# Designing a minibinder for a RusA endodeoxyribonuclease

An arginine on a target helix, met by a binder aspartate and histidine, marks this site on the RusA family crossover junction endodeoxyribonuclease from Kurthia. The strands of an 85-residue minibinder cover that helix and nearby loops.

Target: MNEITFTIDGPVQAQQRPRFSRQNGHVRTYDAKESRTYKAHVTRTASRYAPEQLIDSAIELHVVIYRPLTSDIKRSKIQTTKALSGERKPIKKPDIENLVKGIMDGCTGVLWVDDSLVTKLVAEKVFGEEERAEITIKY

Starting binder: MSEVEKIVKRLAEKYGDEVKVLSEVKDVLRLRISRRVFEELKREAEEKGIEFDEERSIMPDRPGEPLALHFILDDGRIIIVYAKE

This is the structural model for those sequences.
Amino acid sequence: MNEITFTIDGPVQAQQRPRFSRQNGHVRTYDAKESRTYKAHVTRTASRYAPEQLIDSAIELHVVIYRPLTSDIKRSKIQTTKALSGERKPIKKPDIENLVKGIMDGCTGVLWVDDSLVTKLVAEKVFGEEERAEITIKY
Amino acid sequence: MSEVEKIVKRLAEKYGDEVKVLSEVKDVLRLRISRRVFEELKREAEEKGIEFDEERSIMPDRPGEPLALHFILDDGRIIIVYAKE
């Protein structure tokens, strides 16, 4: 049995191709085309952990998605503690199944040959101080 | 054929086995290329105004060594080019 574990961080640093205008005093970050889709960010991240041969056997996939604290949570120490402990859950959009689909789409062709290989999926959507997804692939 | 694909094809013809296709599955083409082909591909892409993301080593024993180039094509396909060792 083999295992790959990695984290998909928030906005990709390599996507930022700074363009700025000093005429109005603002610094503007210009993202490349790939930064317009989360799929491309997942693909780039996953590519760092890719085996030379793509996985073509059954996969057990675990995904933990960390949603950012909202401003009402951050204004309260009690609510922040509840959110970070998991007592308070992120129950608003985006839906967990859409987030997982984006991650799986980004891994297809990079880590595995087809997402139909995923025969077991365990996913969680929780609050965290940093927006990220933690991925574990057992195959 | 995109401009990136034309450059890659020409470099593959010129440099032979210094360019290896690892996989072409769904929307993703993965290549492994020599360091000299990596730098030449990067240079030609820059000359043509082709956007890409570049990864290089930050390890102390291999500072700045090339790791990968990532191209997103207009149709959404992705080309990942790994530098050999």

Every structure and binding effect here is computed, not measured. Each trial mutates the running best, and only improvements carry forward. Residues belong to the binder unless marked as the target's.

## Trial 1

Problem: What follows from the strand mutations S to Q at position 23 and I to Y at position 72?

Solution: The variant is far less likely to bind, by the model. S23 touched target L54, and I72 target A40. Larger residues may crowd these spots, but no reliable complex emerges to check.

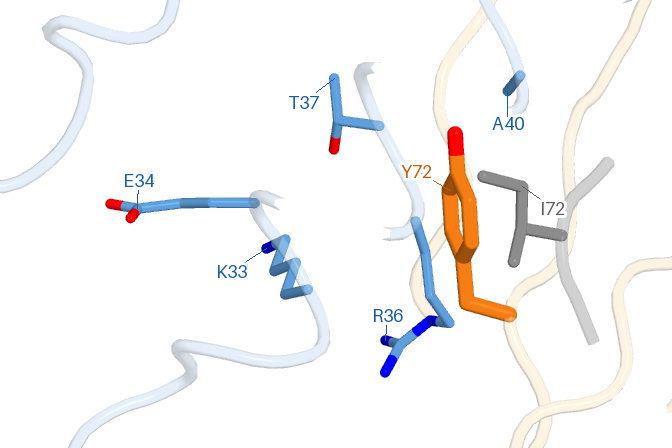
I to Y at position 72 (old side chain gray, new orange), with target R36, T37 and A40 in blue. Here and below, any dashes link polar atoms that lie close in one sampled model; the text follows the consensus of the predictions, so the two can differ.

## Trial 2

Problem: What about S to F at position 23, F to L at position 52 and I to M at position 72?

Solution: Binding is again predicted to be far less likely, and the binder's placement is uncertain. Enlarging S23 or replacing I72 may be the shared cause.

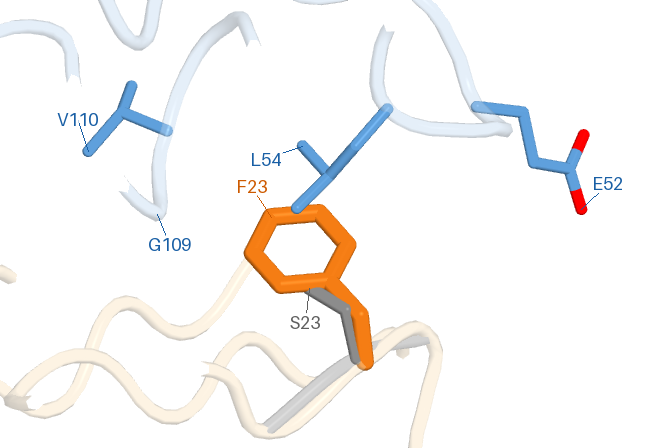
S to F at position 23, overlaid on the earlier pose, with target E52, L54 and G109.

## Trial 3

Problem: How do F to E at position 52 and D to R at position 53 fare?

Solution: By the model, this design is less likely to bind. Strand residue D53 formed a salt bridge with target R44; R53 puts a like charge there, probably repelling it, and the binder shifts. Loop position 52 makes no lasting contact either way.

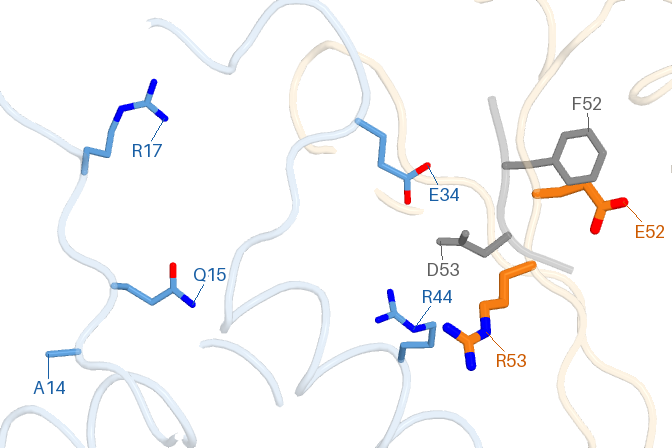
F to E at position 52 and D to R at position 53, with target R17, E34 and R44.

## Trial 4

Problem: What do E to I at position 51 and E to T at position 55 do?

Solution: They make binding less likely, by the model. Strand residue E55 paired with target R48, which the short, neutral threonine only grazes. That loss plausibly outweighs R56's new backbone hydrogen bond to target R48 in the shifted pose.

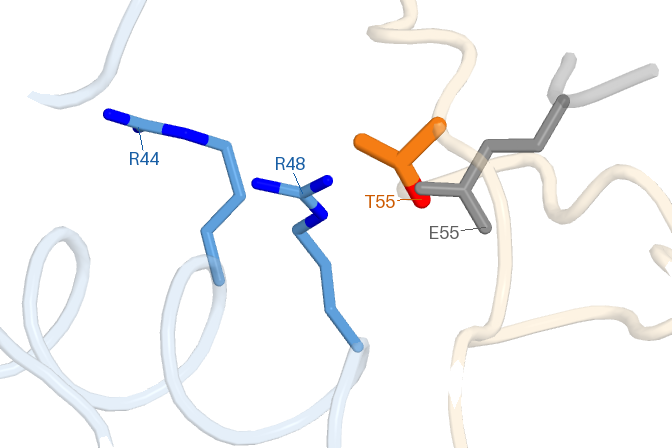
E to T at position 55, with target R44 and R48.

## Trial 5

Problem: What comes of R to I at position 30 and D to S at position 53?

Solution: The model finds binding far less likely and settles on no pose. Isoleucine cannot reproduce R30's hydrogen bonds to the backbone of target P51 and E52, nor serine the salt bridge to target R44. Either loss could matter.

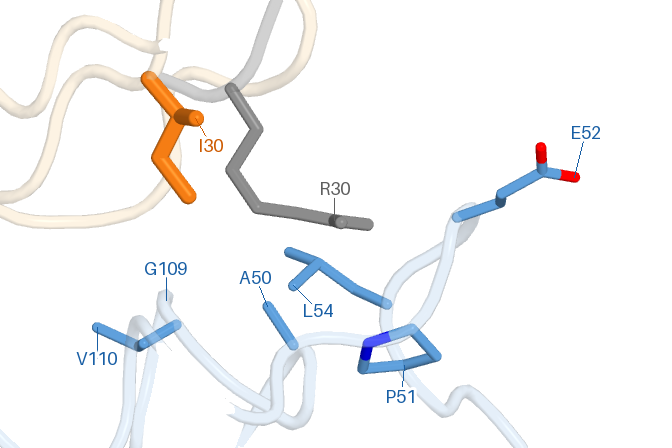
R to I at position 30, with target P51, E52 and L54.

## Trial 6

Problem: How about L to I at position 22, E to K at position 55 and L to N at position 73?

Solution: This variant is far less likely to bind, by the model, and lacks a dependable pose. K55 may repel target R48, while losing L73, a strand residue off the interface, may weaken the fold.

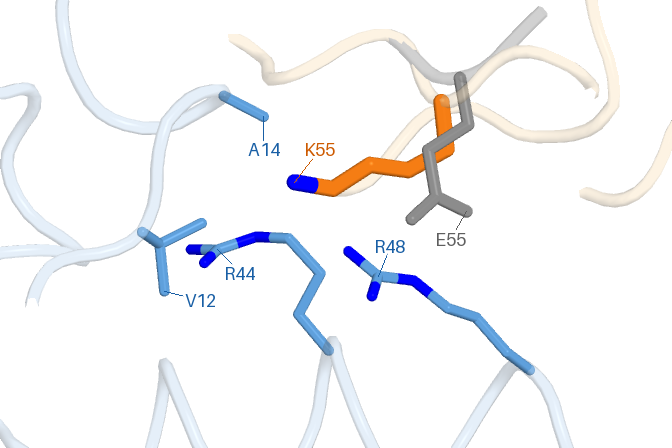
E to K at position 55, overlaid on the earlier pose, with target R44 and R48.

## Trial 7

Problem: What follows from D to E at position 53 and H to F at position 70?

Solution: The design is more likely to bind, by the model, and becomes the running best. E53 keeps the salt bridge to target R44, while F70, on another strand, covers target T43 as well as R44. Longer reach and added nonpolar surface may each help.

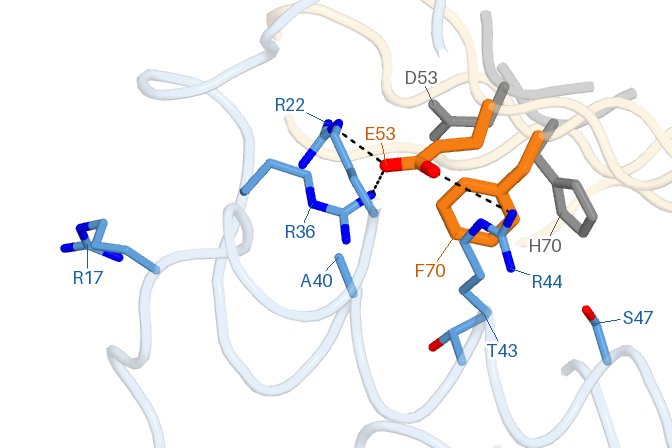
D to E at position 53 and H to F at position 70, with target T43 and R44.

## Trial 8

Problem: How do E to D at position 55 and A to I at position 68 fare?

Solution: Predicted binding becomes more likely, and both mutations carry forward. D55 retains salt bridges to target R44 and R48, and strand residue I68 reaches target R48 where alanine did not. The binder shifts, letting S57 and I58 hydrogen-bond to that arginine's backbone, while K20 and L22 loosen from target E52. A snugger fit on the helix may explain the gain.

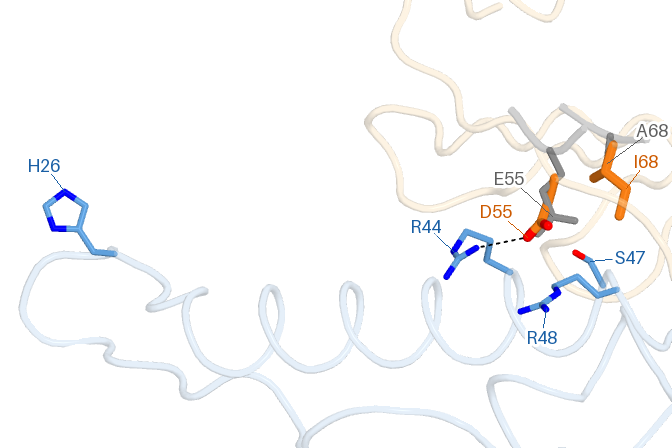
E to D at position 55 and A to I at position 68, with target R44, S47 and R48.

## Trial 9

Problem: What do S to H at position 23 and E to V at position 53 do?

Solution: They leave the design less likely to bind, by the model. H23 still touches target L54. V53 rests against target R44 but cannot pair with its charge, a plausible cost.

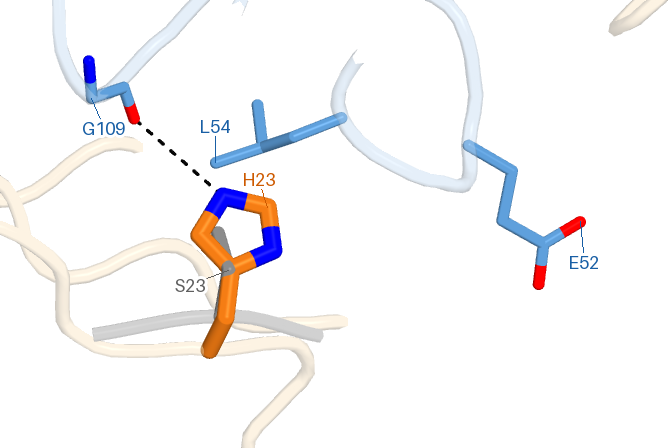
S to H at position 23, with target E52, L54 and G109.

## Trial 10

Problem: What about L to A at position 22, E to K at position 53 and I to F at position 80?

Solution: By the model, binding is far less likely. L22 had little contact to lose, and F80 still meets target S47 and V110. The chief suspect is K53, a positive charge beside target R44.

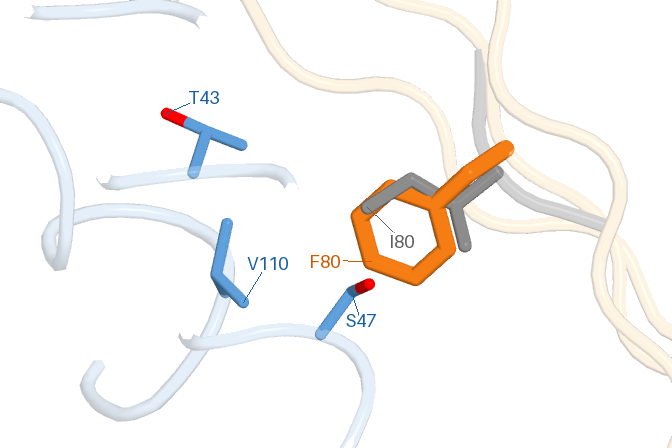
I to F at position 80, with target T43, S47 and V110.

## Trial 11

Problem: What comes of L to K at position 22, G to D at position 76 and Y to N at position 82?

Solution: The model rates this variant less likely to bind. Y82 hydrogen-bonded to the backbone of target S47, which asparagine seems too short to reach. R30 also loses its hydrogen bonds to the target loop, while K22 and D76 merely brush the target.

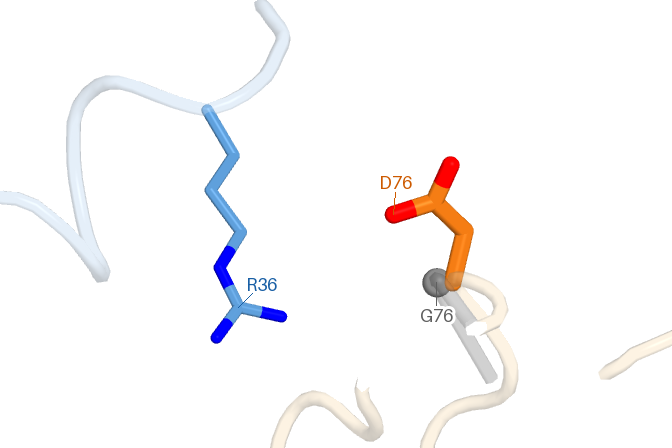
G to D at position 76, with target R36.

## Trial 12

Problem: How do D to N at position 27, E to Y at position 53 and M to I at position 59 fare?

Solution: Binding is about as likely, by the model, so the running best stays. Salt bridges from position 27 to target K39 and from 53 to target R44 disappear, and I59 keeps target Y49 but loses A50. Tyrosine's broad ring against target R44 may compensate.

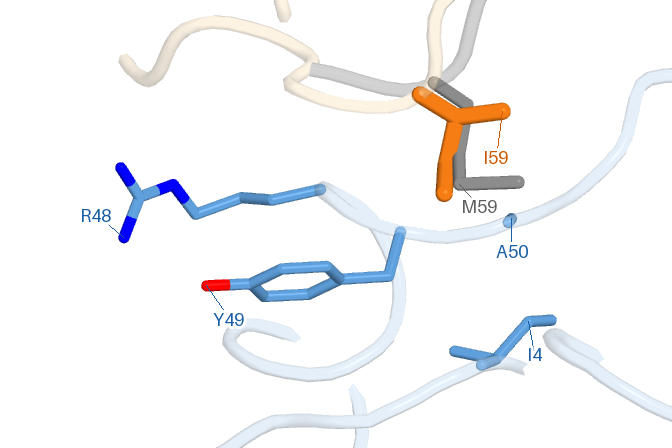
M to I at position 59, with target Y49 and A50.

## Trial 13

Problem: What follows from M to V at position 59, F to Q at position 70 and Y to N at position 82?

Solution: The result is far less likely to bind, by the model. V59 leaves target Y49 and A50, and N82 leaves target S47. Q70 trades ring packing for hydrogen bonds to the backbone of target A40 and R44, apparently too little to offset the losses.

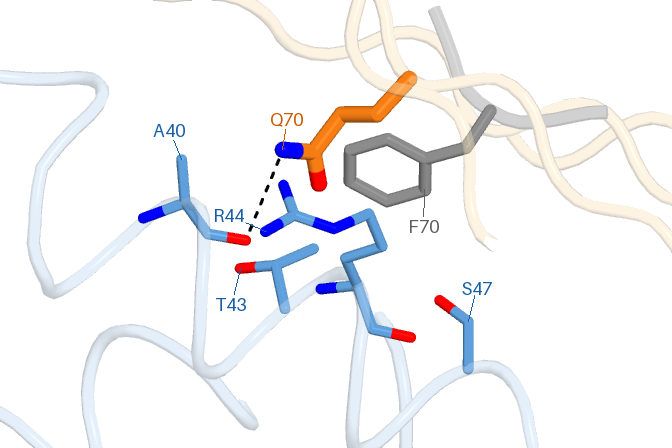
F to Q at position 70, with target A40, T43 and R44.

## Trial 14

Problem: How about R to N at position 56, R to Q at position 62 and Y to F at position 82?

Solution: Modelled binding becomes far less likely. F82 touches target S47 but lacks the hydroxyl to bond with its backbone, and loop residue Q62 loses arginine's bond to the backbone of target A50. These polar anchors may matter more than R56's glancing contact with target R48.

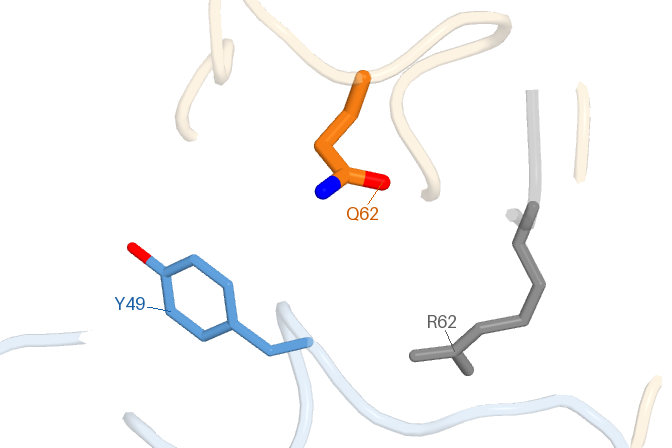
R to Q at position 62, with the old binder overlaid on the new pose and target Y49 drawn.

## Trial 15

Problem: What do K to Y at position 26 and S to M at position 57 do?

Solution: The design is about as likely to bind, by the model, and neither mutation is kept. Loop position 26 swaps a salt bridge with target D105 for a hydrogen bond to target D114. M57 replaces serine's hydrogen bond with packing against target R48 and A50. The trades seem to cancel.

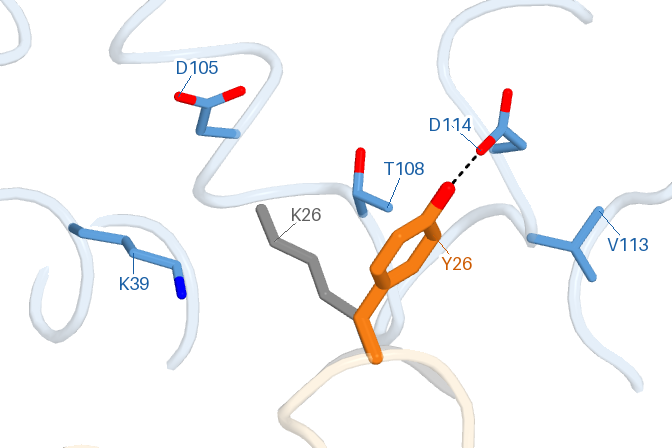
K to Y at position 26, with target D105, T108 and D114.

## Trial 16

Problem: What comes of E to L at position 44, E to R at position 65 and P to Y at position 66?

Solution: This design is more likely to bind, by the model, and becomes the running best. These helix, loop and strand positions make no lasting target contact before or after. Elsewhere, L22 and M59 settle against target E52 and K26 loses its salt bridge, but the contacts do not explain the gain.

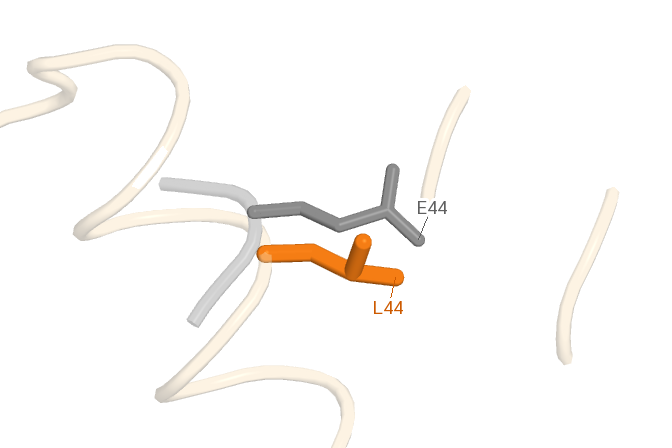
E to L at position 44, with no target residue near enough to draw.

## What this target wants

The overall best combines the mutations of trials 7, 8 and 16. Its interface is confidently predicted, and by the model it is far more likely to bind than the start.

Final binder: MSEVEKIVKRLAEKYGDEVKVLSEVKDVLRLRISRRVFEELKRLAEEKGIEFEEDRSIMPDRPGRYLILFFILDDGRIIIVYAKE

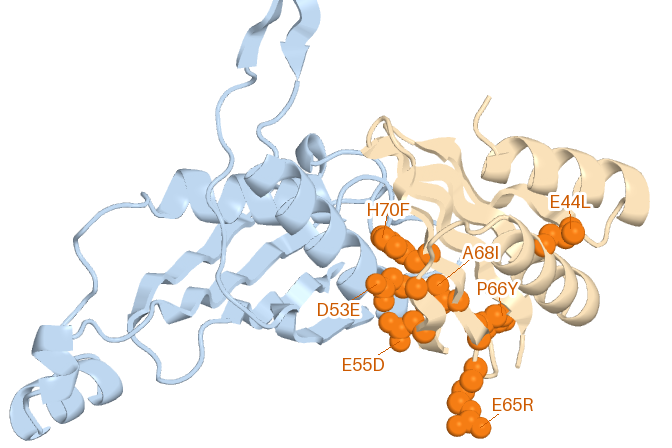
The final complex, with the target pale blue, the binder pale orange and side chains changed from the start as orange spheres.

Mutations always come in groups here, so individual preferences are inferences. Facing target R44 and R48, the predictions favor an acid at position 55 and glutamate at 53, although E53 ends with packing alone and tyrosine appears tolerated there. They favor nonpolar I68, F70, I78 and I80 along the target helix, with V25 against target L54, G109 and V113. They also favor long hydrogen-bond donors that reach target backbone: R30 to target P51 and E52, and Y82 to target S47.

Loop positions 26 and 27 look more forgiving. The predictions disfavor designs that put positive charge at 53 or 55, enlarge S23, make position 70 glutamine, or give up the hydrogen bonds of R30 or Y82.